Q: What chemical problem does this site on the PTS lactose/cellobiose transporter subunit IIA from Bacillota pose for a nanobody?

A: The site is mostly helical, with aromatic and aliphatic side chains lying beside polar and charged ones. A binder has to cover the greasy surface without stranding polar groups that water would otherwise satisfy. All structures and outcomes here come from computation, not from experiment.

Q: The target sequence is: MDTYETAFTLILNAGNSKSKSLMAIEEARDFNFDEAVSLIKEAREDLKSAHQTQTELIQGEARGEKSELSLILVHAQDHLTTAMIMIDQAEEFLNIYRLLSKVIKKEDLEG

The starting nanobody, numbered sequentially along its chain, is: QVQLQESGGGLVQAGGSLRLSCAASGNTIEDYDLGWYRQAPGKEREFVAAIYLGDFTHYADSVKGRFTISRDNAKNTVYLQMNSLKPEDTAVYYCASDSAGYWGQGTQVTVSS

Substitutions are always in the binder, and each variant is made from and compared with the best so far, the working design. In CDR1, D33 lies against target F8 and I11 and hydrogen-bonds to target H75. My budget only covers variants predicted to improve binding. Does D33T qualify?

A: It doesn't; predicted binding goes down. No reliable pose emerges, but threonine may be a poor substitute for the carboxylate as a partner for target H75.

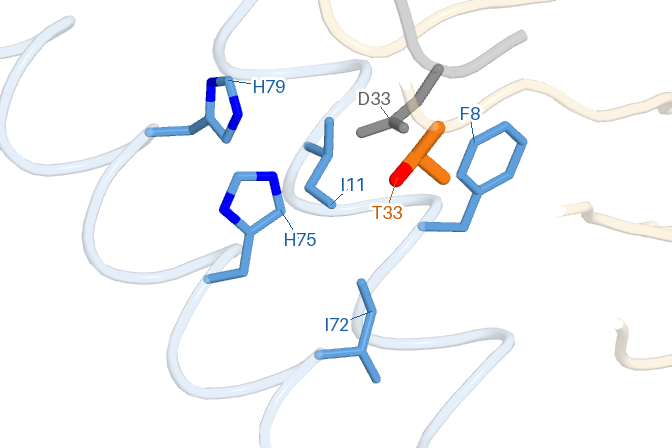
D33T near target F8, I11 and H75, with the old side chain gray, the new one orange and target residues blue. These views use one predicted model apiece and draw its polar contacts as dashes; the discussion ignores those that don't recur across predictions.

Q: In CDR2, F56 and H58 both touch target Y4, and H58 also contacts and hydrogen-bonds to target D2. Does F56V with H58L outperform the working design?

A: No, it is predicted to underperform, and its placement is uncertain. Losing two rings and a hydrogen-bonding group could explain this, though the pair doesn't reveal which substitution matters.

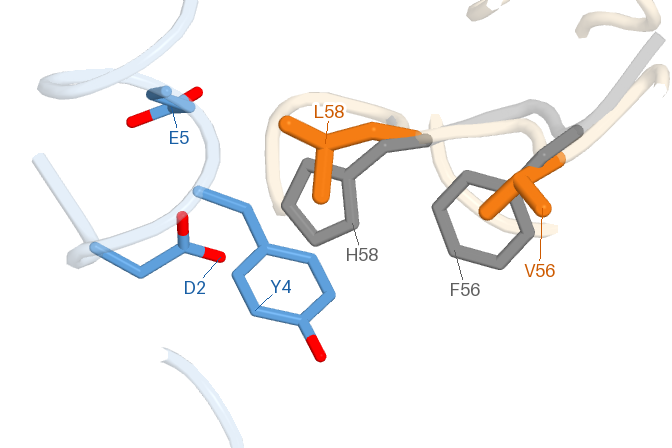
F56V and H58L beside target D2, Y4 and E5.

Q: Explain whether F56L alone, replacing that ring against target Y4, gains or loses affinity.

A: Neither; predicted affinity is about conserved. Leucine still meets target Y4, suggesting that an aromatic ring is optional here. Elsewhere, binder Q1 gains a hydrogen bond to target S19, while binder S99, G101 and Y102 lose theirs.

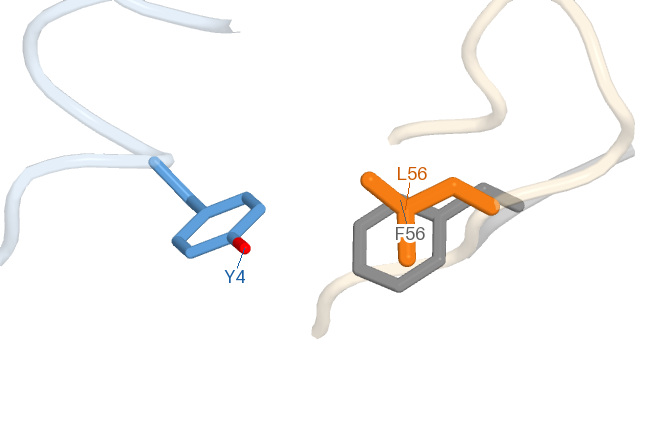
F56L beside target Y4.

Q: In CDR3, the backbone of S99 hydrogen-bonds to target S19. Could S99T cost the binder some grip?

A: No, the predicted grip stays much as before. A backbone bond need not depend on the side chain, but the pose is too uncertain to show whether it survives.

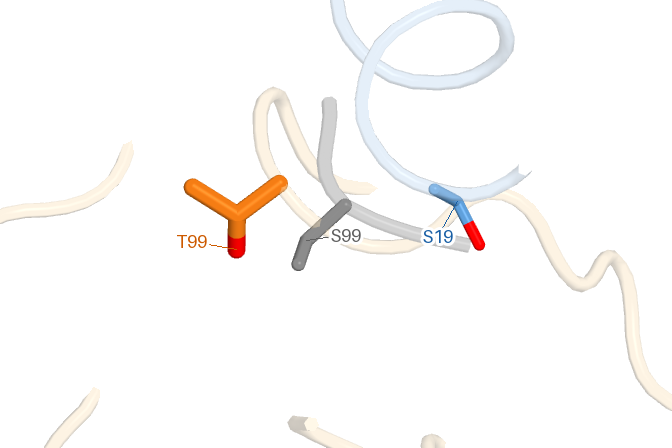
S99T beside target S19.

Q: H58L alone replaces the histidine that touches target Y4 and bonds to target D2. Does it earn a place in my budget?

A: It doesn't; computed binding falls. There is no dependable pose, but leucine cannot donate a hydrogen bond to the aspartate. This substitution could by itself account for the earlier decline with F56V.

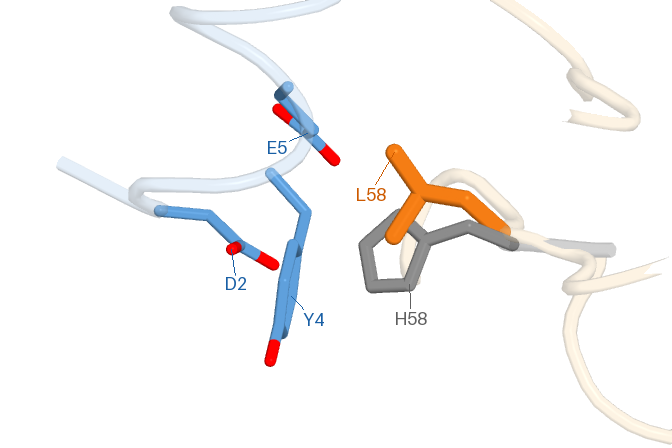
H58L near target D2, Y4 and E5.

Q: Y52 in CDR2 contacts target F8, I11 and I72 and hydrogen-bonds to the backbone of target Y4 and F8. S97 in CDR3 only grazes target L12 and N16. Does Y52H with S97R outperform the working design?

A: No, it underperforms in the prediction, with no trustworthy pose. A smaller, more polar ring may cover that greasy patch poorly, or arginine may be too bulky for its spot.

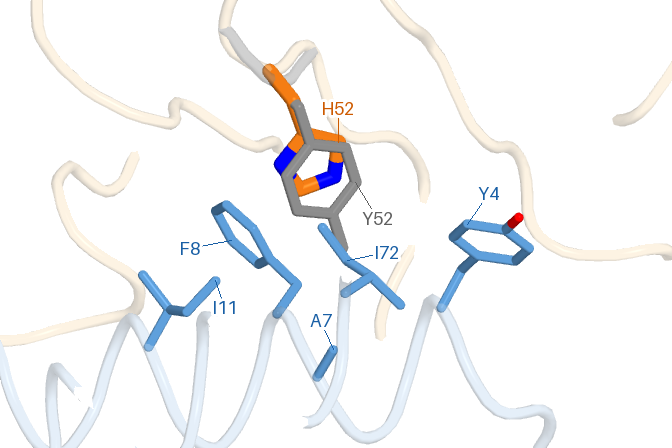
Y52H, laid onto the earlier design's pose, near target Y4, F8, I11 and I72.

Q: G35 in CDR1 just brushes target F8, and the backbone of G101 in CDR3 bonds to target K20. Does G35I with G101Q gain or lose affinity?

A: It loses predicted affinity, and the binder cannot be placed with confidence. Isoleucine might crowd target F8, but the glutamine's share is unknown.

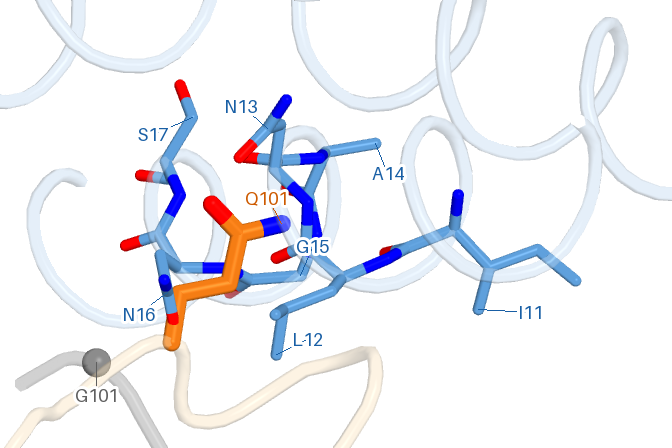
G101Q, laid onto the earlier design's pose, near target L12, G15 and N16.

Q: Y102 in CDR3 rests on target K20 and M23 and hydrogen-bonds to target E42. Could Y102H, together with S99T at the backbone link to target S19, loosen the grip?

A: No, the modelled grip is about unchanged. T99 only skims target S19, and H102 target N16. Binder Y37 and G101 lose hydrogen bonds, while binder Q1 gains one to target S19 and D33 settles against target H75. These gains may offset the losses.

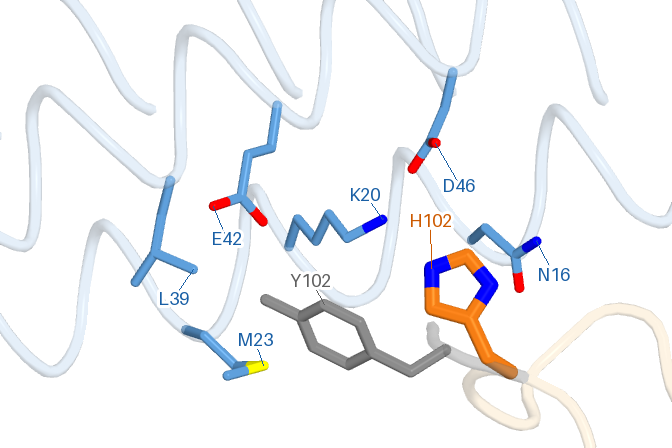
Y102H near target N16, K20, M23 and E42.

Q: In CDR3, A96 sits against target L12 and D98 against target I11. Is A96N with D98L worth my budget?

A: It isn't; predicted binding goes down, and no clear pose forms. Leucine looks a natural partner for target I11, but asparagine brings a larger, polar group to target L12, which may be costly. The effects cannot be separated.

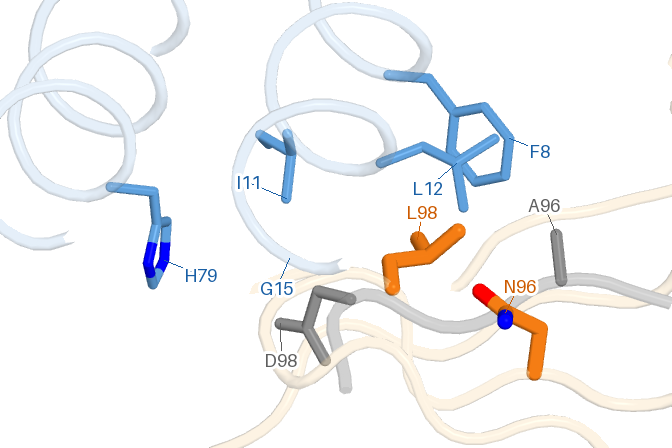
A96N and D98L near target F8, I11 and L12.

Q: H58 contacts target D2 and Y4, and G101 has its backbone bond to target K20. Does H58K with G101D outperform the working design?

A: No, it is expected to underperform. The charges look complementary, but no convincing pose supports either salt bridge. Since leucine also fares poorly at 58, histidine's combination of ring and hydrogen bond may matter, although G101D could contribute.

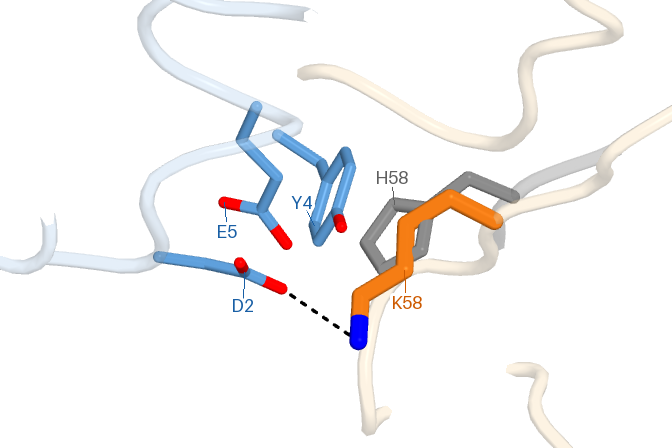
H58K near target D2, Y4 and E5.

Q: Y52 bonds to the target backbone and covers target F8, I11 and I72, while G101 bonds to target K20. Explain whether Y52F with G101P gains or loses affinity.

A: It gains predicted affinity and becomes the working design. F52 keeps those three nonpolar contacts without the hydrogen bonds, and P101 lies against target S19 and K20. In the framework, Y37 loses its bond to target T9 and W103 its contact with target L12. Phenylalanine may spare the cost of burying a hydroxyl, and proline may stiffen CDR3, but neither can take sole credit.

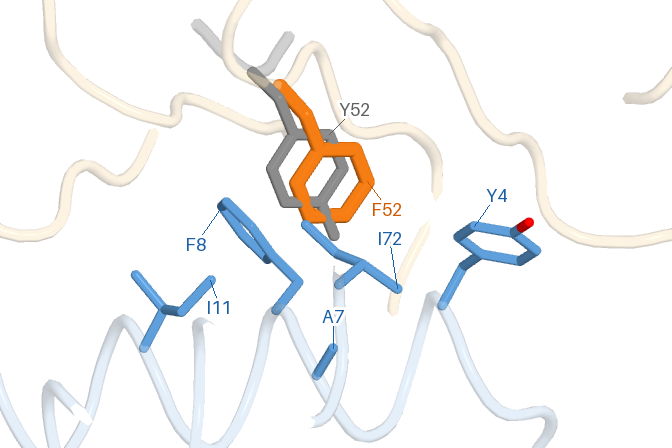
Y52F near target Y4, F8, I11 and I72.

Q: S97 lightly touches target L12 and N16, and D98 contacts target I11. Could S97R with D98G cost some grip?

A: Yes, the predicted grip loosens, and the pose is unresolved. Both variants containing S97R decline, hinting at limited room, though glycine also removes a side chain and may make the loop floppier.

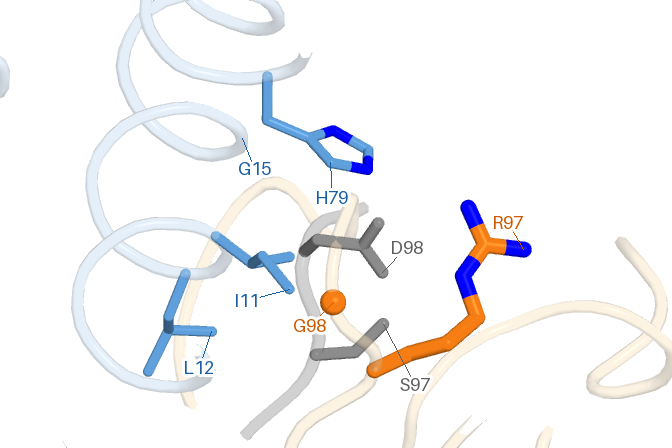
S97R and D98G near target I11, L12 and G15.

Q: G35 is at the edge of contact with target F8, and P101 rests on target S19 and K20. Does G35M with P101E qualify for my budget?

A: It doesn't; predicted binding drops sharply, with no reliable pose. Methionine may crowd target F8, as isoleucine might have, while glutamate gives up proline's rigidity. Either or both could be responsible.

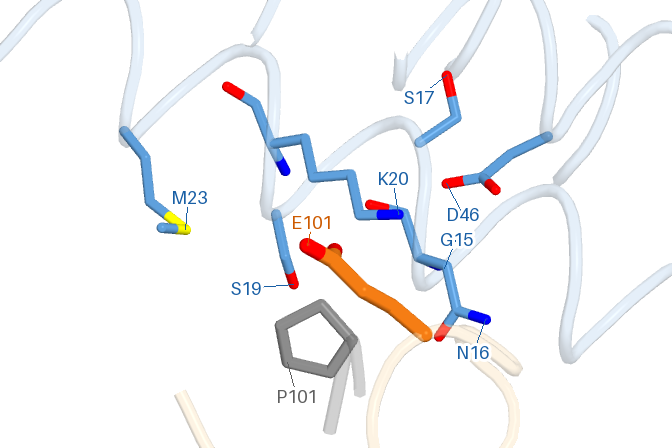
P101E, laid onto the earlier design's pose, near target N16, S19 and K20.

Q: D33 now contacts target F8 and I11 without a bond to target H75, and A100 in CDR3 grazes target N16. Does D33Y with A100S outperform the working design?

A: Yes, it is predicted to outperform, and both substitutions carry forward. Y33 covers target F8, I11 and H75 and hydrogen-bonds to that histidine, while binder Y37 regains its bond to target T9. S100 still only grazes target N16. Tyrosine offers reach and a broad face that threonine lacks, making it a plausible contributor, although it is not tested alone.

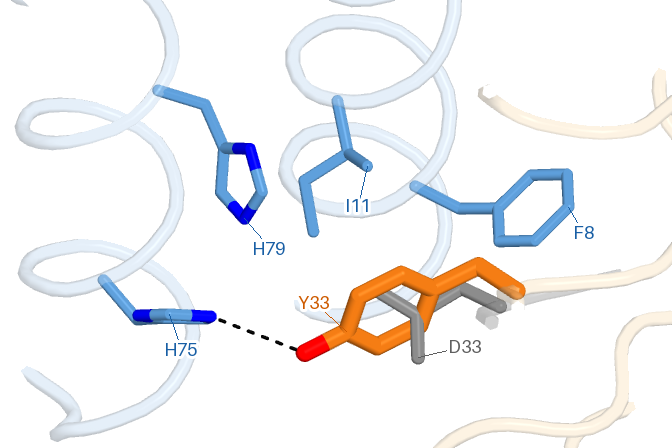
D33Y near target F8, I11, H75 and H79.

Q: L53 in CDR2 has no lasting contact with the target. Does L53S gain or lose affinity?

A: It loses predicted affinity. Serine makes no lasting contact either, so the contacts don't explain this. Leucine might support the shape of the loop.

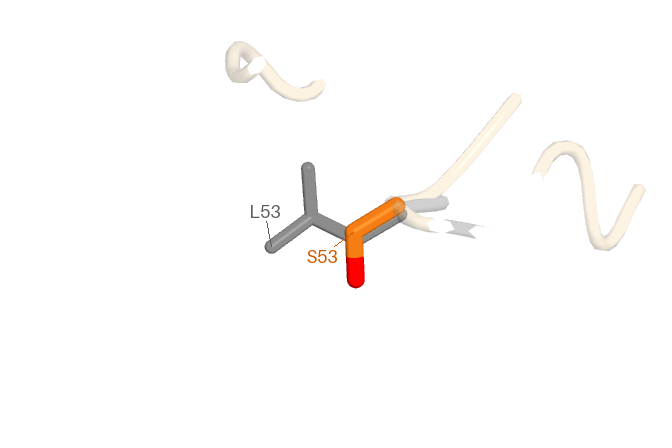
L53S, with no target residue close enough to be drawn.

Q: Y32 in CDR1 also lacks a steady target contact. Could Y32D cost the binder some grip?

A: No, the predicted grip tightens, and this becomes the working design. D32 also stays out of steady contact, leaving the gain unexplained. An indirect effect on neighboring binder Y33 is only a guess.

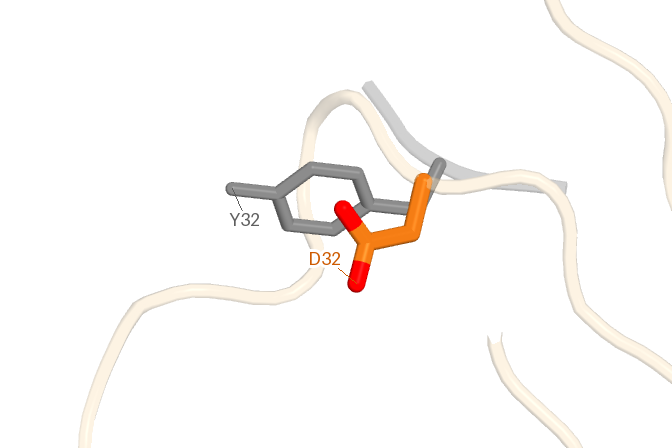
Y32D, with no target residue near enough to be drawn.

Q: D31 in CDR1 makes no persistent target contact, and F56 lies against target Y4. Does D31N with F56L merit my budget?

A: It doesn't; predicted binding is essentially flat. N31 remains out of steady contact, L56 keeps touching target Y4, and binder P101 loses contact with target K20. Leucine again seems adequate at 56, but neither substitution is kept.

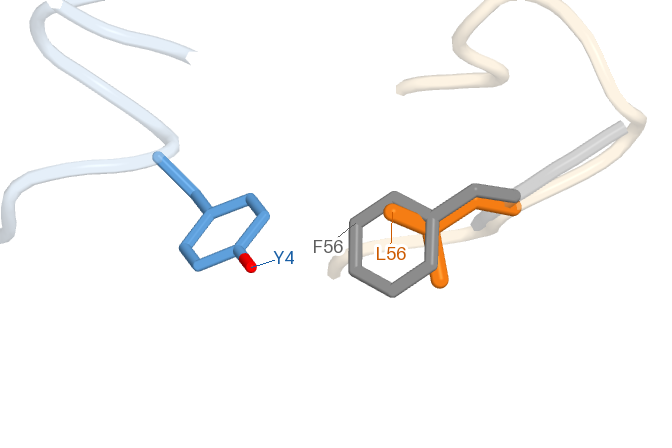
F56L next to target Y4.

Q: Which design comes out best overall?

A: The one carrying Y32D, D33Y, Y52F, A100S and G101P. It is predicted to bind far better than the start, with moderate confidence in its modelled interface.

Its sequence is: QVQLQESGGGLVQAGGSLRLSCAASGNTIEDDYLGWYRQAPGKEREFVAAIFLGDFTHYADSVKGRFTISRDNAKNTVYLQMNSLKPEDTAVYYCASDSSPYWGQGTQVTVSS

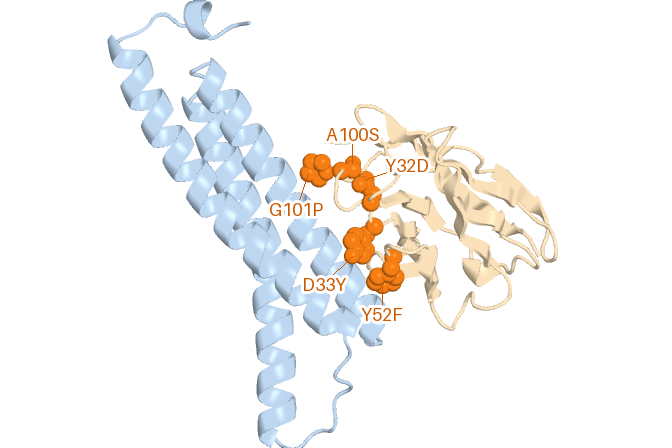
The final complex, with the target pale blue, the binder pale orange and side chains that differ from the start as orange spheres.

Q: What does this target want from a binder?

A: The predictions favor a largely aromatic cover around target F8, supplied by binder Y33, Y37, F47 and F52 with the small A50. Binder A96 and W103 meet target L12, and P101 lies along target N16, S19 and K20. At binder 33 they favor a long aromatic side chain that also bonds to target H75, whereas a nonpolar ring serves at 52. Binder H58 is favored for touching target Y4 while bonding to target D2. Position 56 accepts phenylalanine or leucine, and the bond from binder Y102 to target E42 appears dispensable. Away from direct contact, binder D32 and L53 are favored for unclear reasons.

The predictions argue against threonine at 33, leucine at 58 and serine at 53. More tentatively, because the evidence comes from paired substitutions, they favor keeping binder 35, 96 and 97 small, retaining D98, and avoiding histidine at 52, lysine at 58, and glutamine or an acidic side chain at 101.